The target is the HTH rpiR-type domain of the transcriptional regulator MurR from Escherichia coli.

Target sequence: MLYLTKISNAGSEFTENEQKIADFLQANVSELQSVSSRQMAKQLGISQSSIVKFAQKLGAQGFTELRMALIGEYSAS

Starting minibinder: HLTPEERALLEFIVNLVRLHFNEAREEARGRGENQEEIPEADIQRGIQINRRYFGHEEADIRRAIEIVQAEMQ

In silico complex, binder last:
Amino acid sequence: MLYLTKISNAGSEFTENEQKIADFLQANVSELQSVSSRQMAKQLGISQSSIVKFAQKLGAQGFTELRMALIGEYSAS
Amino acid sequence: HLTPEERALLEFIVNLVRLHFNEAREEARGRGENQEEIPEADIQRGIQINRRYFGHEEADIRRAIEIVQAEMQ
């Protein structure tokens, strides 16, 4: 299942912080290769562990898998 | 011998693998571990992710992994 689709479909189930992560990822897919999880966490005002847990909620093992999956989905489109 | 397109593909895979391995090292450091080598589990996960989400050939992924491992030494 495509992670972009999972994010769109689960929007009503996201907490406020999860929605921030979702919005950032959808808006910045083309730049995910250049943005560290530390920078992302700082910019969003959340912990890096929150980002990892968000990825796990979507079925990824961690943020690295989620990030790479999003890059691949975007590049394929 | 690589065409320009094949070289660009390899460079793309190398960048993805480098990002993955750097993130894995950061997570290990956060747990208080001094991880100089990438665990085999992370190598296999990287191969699976590249094949699953990008459709890359395993041989190309393994070549990219070797390149990144050499950079980290």

All structures and outcomes below are computed predictions, and none has been confirmed by experiment.

The first candidate carries Asn22Glu in binder helix 1, and its predicted binding is stronger than that of the starting design. The start has no reliable placement on the target, whereas the candidate docks with Glu22 just grazing target Ser36. So light a contact does not explain the gain. This candidate becomes the reference, the best design so far, on which further edits are made.

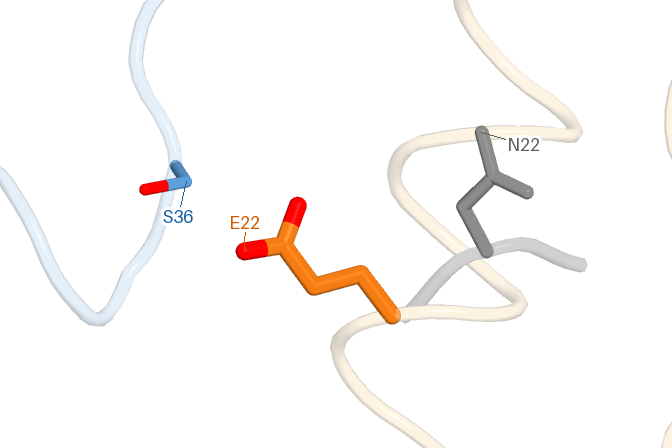
Asn22Glu beside target Ser36, with the old side chain in gray, the new one in orange and the target in blue. Only one of the repeated predictions is pictured each time, with dashes for its possible hydrogen bonds; some don't hold up in repeat predictions, and the text doesn't count them.

Calculations indicate that Ile38Val, in a binder loop, is neutral toward complex formation. Neither side chain keeps a contact with the target, so removing a methyl group here probably matters little. Elsewhere, binder Arg29 approaches the like-charged target Arg38, and binder Phe54 loses its contact with target Gly72. The reference keeps Ile38.

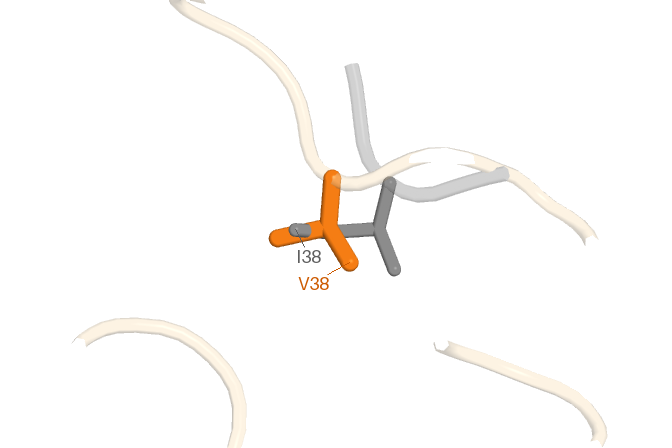
Ile38Val, with no target residue near enough to be drawn.

With Glu27Val in helix 1 and Asn50Trp in helix 2, the predicted interaction suffers greatly. In the reference, Glu27 rests against target Val52 and Asn50 brushes target Met68, but the candidate cannot be placed with confidence. The bulky indole may not fit beside Met68, although the two edits cannot be judged separately. Both are dropped.

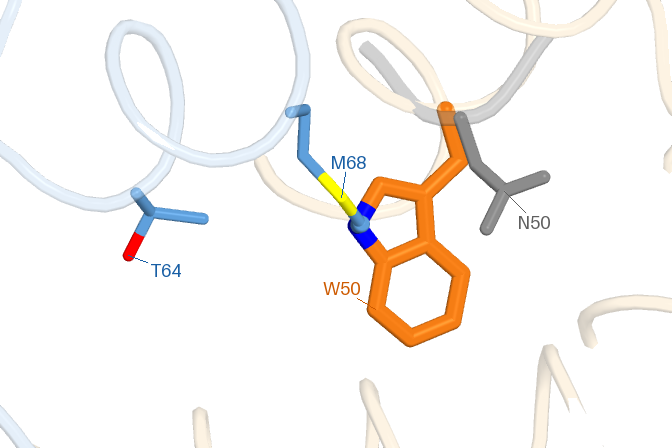
Asn50Trp with target Thr64 and Met68.

Introducing Arg45Tyr and Ile49Leu into helix 2 greatly increases predicted affinity. Arg45 hydrogen-bonds to target Gln61, and Tyr45 lies against that residue instead. Leu49 keeps the contacts of Ile49 with target Glu65 and Met68 and adds Thr64, perhaps because its branch sits farther from the backbone. Binder Phe12 also gains target Ile71, while binder Asn15, His20 and Glu27 lose interactions with target Gln33, Thr64 and Val52, respectively. Neither edit can be credited alone, and both enter the reference.

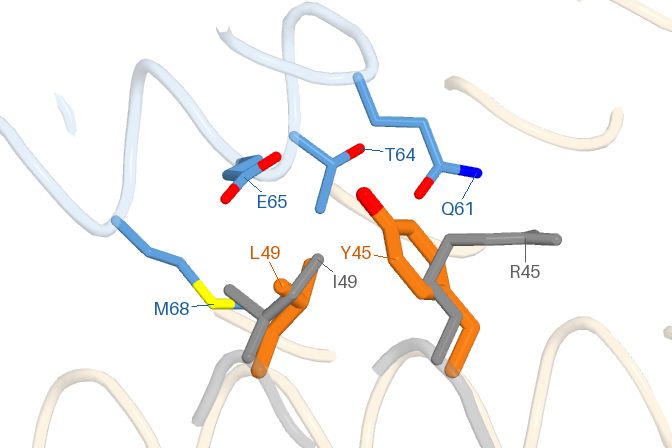
Arg45Tyr and Ile49Leu with target Gln61, Thr64, Glu65 and Met68.

The candidate combining Tyr45His and Leu49Lys is predicted to perform far worse than the reference. Where Tyr45 meets target Gln61 and Leu49 meets target Thr64, Glu65 and Met68 in the reference, no dependable binding arrangement remains. Lysine might pair with Glu65, but putting a charge beside Met68 plausibly costs more, and the histidine may share the blame. Neither edit is kept.

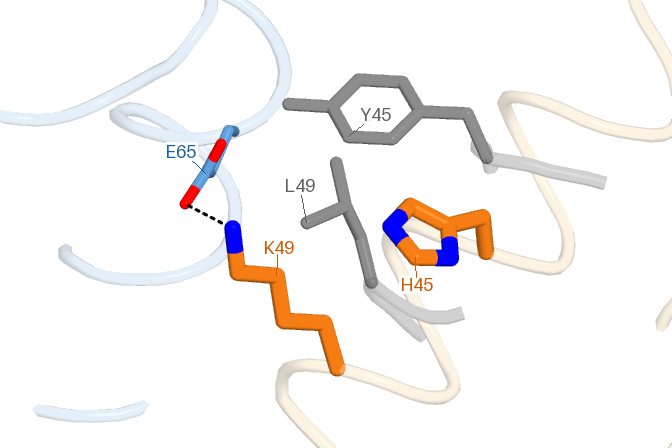
Tyr45His and Leu49Lys with target Glu65, the old binder superimposed on the new pose.

Compared with the reference, Leu49Asn gives far weaker predicted binding. Of the three target residues that leucine touches, asparagine retains only Glu65. Binder His20 replaces binder Glu23 in hydrogen-bonding to target Thr64, and binder Tyr45 reaches target Thr64 and the backbone of Gly62, without making up the loss. Asparagine is only somewhat smaller than leucine but much more polar, which suggests that this site prefers a nonpolar side chain. Leu49 stays.

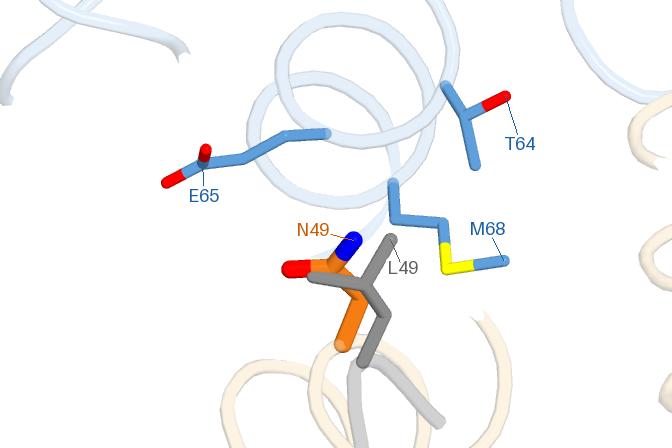
Leu49Asn with target Thr64, Glu65 and Met68.

Leu16Glu in helix 1, together with Tyr53Gly in helix 2, is calculated to strongly disfavor complex formation. Leu16 lightly touches target Gln33, Arg67, Met68 and Ile71, while Tyr53 hydrogen-bonds to target Glu65 and covers Glu65, Met68 and Ala69. The candidate has no trustworthy docking position. A new charge near nonpolar residues, the missing ring or the low helix propensity of glycine could each contribute. Both edits are discarded.

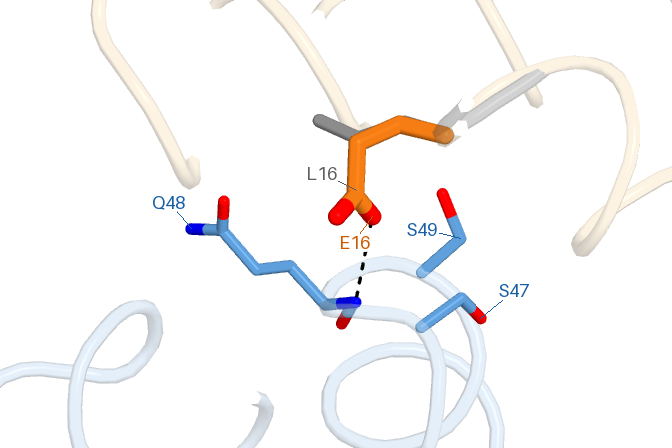
Leu16Glu with target Ser47, Gln48 and Ser49, the old binder superimposed on the new pose.

With Glu26Phe in helix 1, the modelled interaction benefits. Glu26 lies against target Arg38 and Gln48, whereas the phenyl ring spans target Gln48, Ser49 and Val52. This uncharged patch probably suits a broad nonpolar face better than a carboxylate. Nearby, binder His20 takes over the hydrogen bond to target Thr64 from binder Glu23, which now touches target Phe63 and bonds to the side chain of target Ser37 instead of its backbone. Phe26 joins the reference.

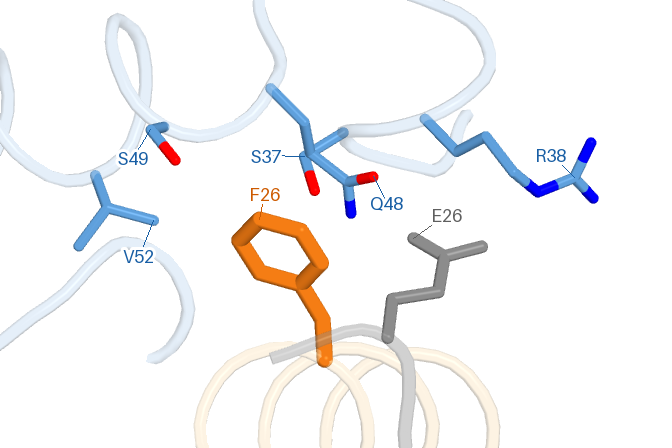
Glu26Phe with target Ser37, Arg38, Gln48, Ser49 and Val52.

Introducing Leu19Gly into helix 1 sharply decreases predicted affinity. Leu19 nestles among target Gln33, Ser36 and Arg67, while glycine keeps only a faint contact with Arg67. Neighboring contacts shift, and the hydrogen bond from binder His20 to target Thr64 disappears. Removing the side chain likely leaves a gap in the interface and may also loosen the helix. Leu19 is retained.

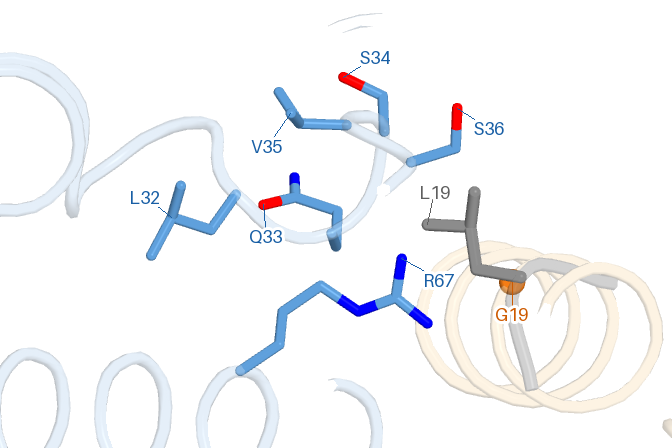
Leu19Gly with target Leu32 through Ser36 and Arg67.

The Tyr53Met candidate is predicted to perform on par with the reference. Methionine preserves the packing against target Met68 and Ala69 but gives up both packing and hydrogen bonding with target Glu65, which forms a salt bridge with binder Arg52 instead. Nonpolar coverage may therefore be the main job of position 53, or the salt bridge may compensate. The reference keeps Tyr53.

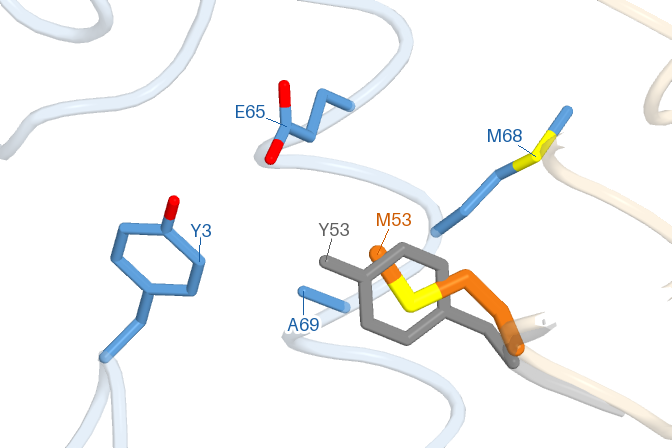
Tyr53Met with target Tyr3, Glu65, Met68 and Ala69.

Set against the reference, Tyr45Gly is equivalent in predicted binding. The hydrogen bond and packing with target Gln61 vanish, and binder Leu49 loses its contacts with target Thr64 and Met68, while binder Arg52 pairs with target Glu65. The ring thus appears dispensable, so the earlier gain from Arg45Tyr with Ile49Leu may owe more to the leucine or to the removal of arginine. The edit is not carried forward.

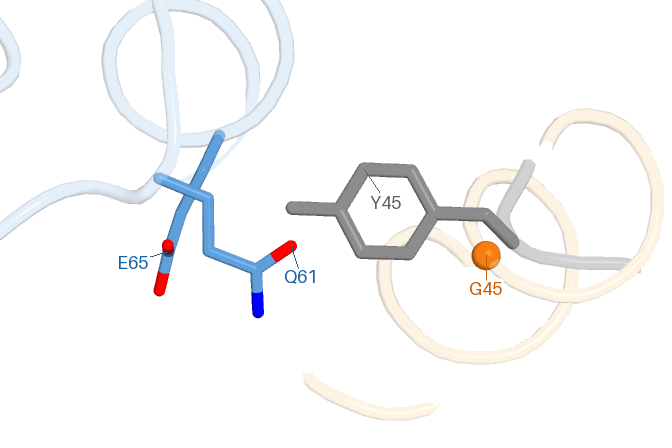
Tyr45Gly with target Gln61 and Glu65.

Calculations indicate that Arg25Glu with Phe26Leu, both in helix 1, disfavors complex formation. Position 25 makes no lasting target contact with either side chain. Leu26 touches target Arg38 and Gln48, as glutamate did, and misses Ser49 and Val52, while binder Glu23 loses its contact with target Phe63. Loss of the ring is the likelier cause, although an effect of the charge reversal cannot be excluded. Neither edit is adopted.

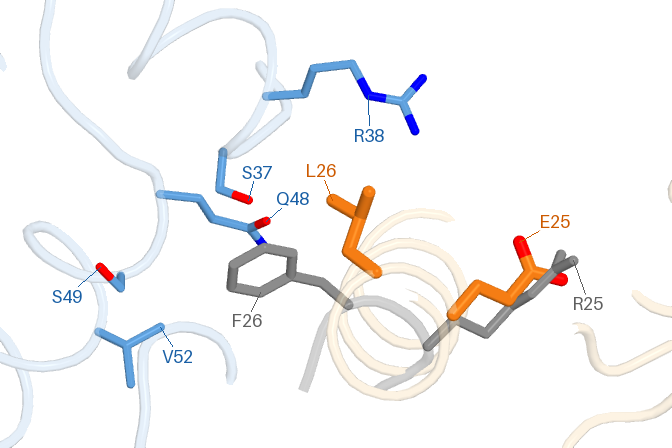
Arg25Glu and Phe26Leu with target Ser37, Arg38, Gln48, Ser49 and Val52.

With Tyr45Thr, the predicted interaction is essentially unaffected. Threonine only skims target Gln61, where tyrosine both packs and hydrogen-bonds. Binder Arg52 again pairs with target Glu65, while binder Leu16 and Phe26 lose contacts with target Gln33 and Val52, respectively. Like the glycine result, this suggests that position 45 needs no large side chain. The reference is unchanged.

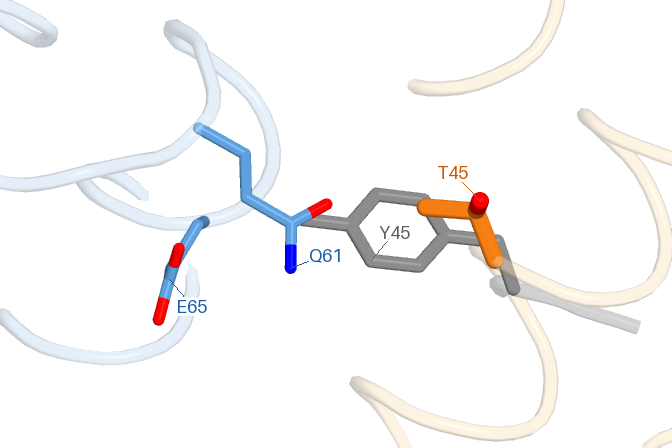
Tyr45Thr with target Gln61 and Glu65.

Introducing Glu27Trp and Leu49Tyr greatly decreases predicted affinity. Glu27 lies at the fringe of target Val52 and Gly62, and Trp27 settles against target Ser49 and Val52. Tyr49 hydrogen-bonds to target Gln61 and Glu65 but lacks the packing of leucine against Thr64 and Met68. Binder Phe12, His20 and Glu23 also lose interactions with target Ile71, Thr64 and Phe63, respectively. One or both large rings may disturb the fit despite their new contacts, and both edits are rejected.

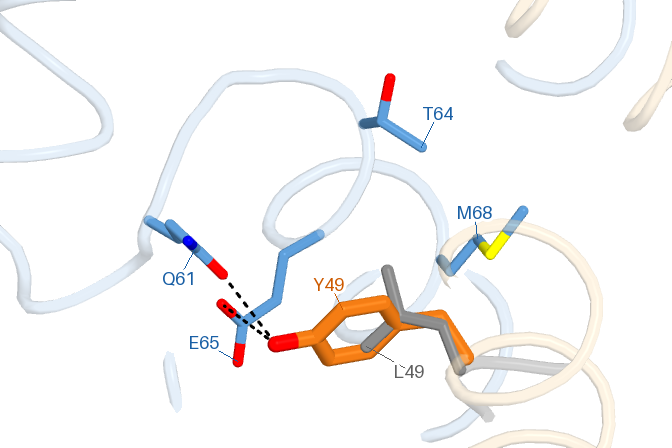
Leu49Tyr with target Gln61, Thr64, Glu65 and Met68.

The Leu49Met candidate is computed to perform about as well as the reference. Methionine stays against target Glu65 and Met68 and leaves target Thr64 to binder Tyr45, while binder Arg52 forms a salt bridge with Glu65. The contrast with asparagine supports a preference for a nonpolar side chain of moderate size. The reference keeps Leu49.

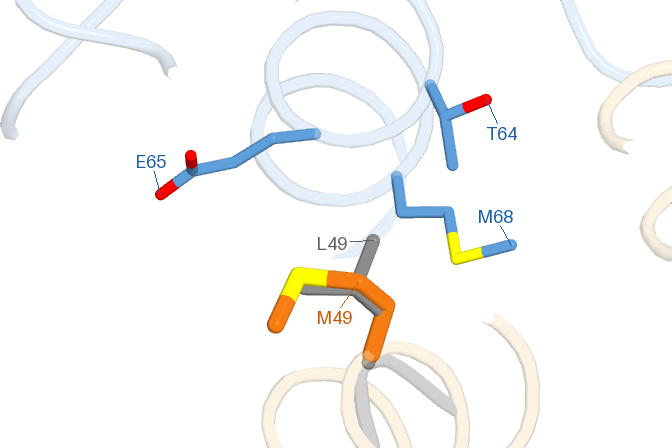
Leu49Met with target Thr64, Glu65 and Met68.

The best design overall is the reference carrying Asn22Glu, Glu26Phe, Arg45Tyr and Ile49Leu. Its predicted binding is far stronger than that of the start, and its interface is modelled with confidence.

Final sequence: HLTPEERALLEFIVNLVRLHFEEARFEARGRGENQEEIPEADIQYGIQLNRRYFGHEEADIRRAIEIVQAEMQ

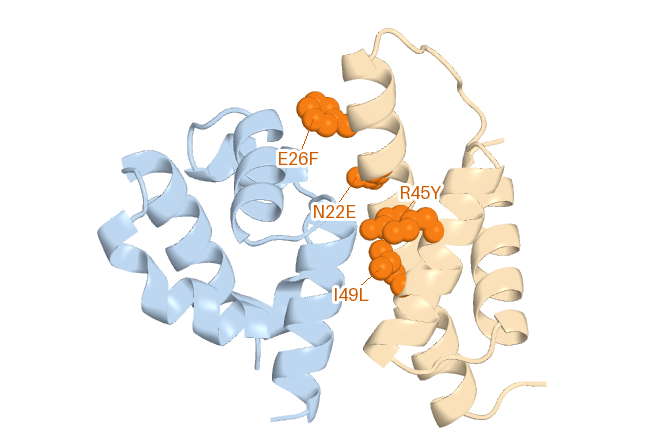
The final complex, with the target in pale blue, the binder in pale orange and the side chains that differ from the start as orange spheres.

The predictions favor a binder that presents nonpolar side chains along two helices. On helix 1, they favor leucine at position 19 against target Gln33, Ser36 and Arg67, and phenylalanine at 26 across target Gln48, Ser49 and Val52. Glutamate is preferred to asparagine at 22, for reasons the contacts leave open. On helix 2, they favor leucine or methionine at 49 against target Glu65 and Met68, and tyrosine or methionine at 53 over target Met68 and Ala69. Position 45 accepts tyrosine, threonine or glycine.

Several unedited binder residues complete the modelled interface, though their importance is untested. Phe12 and Phe54 meet target Ile71, His20 hydrogen-bonds to target Thr64, and Glu23 bonds to target Ser37 and forms a salt bridge with target Arg67.

The predictions most clearly disfavor glycine at binder position 19 and asparagine at 49. Paired edits also cast doubt on lysine or tyrosine at 49, glutamate at 16, glycine at 53, leucine at 26, valine or tryptophan at 27, and tryptophan at 50. Overall, the predictions favor keeping well-fitted nonpolar packing over trading it for added charge or hydrogen bonds.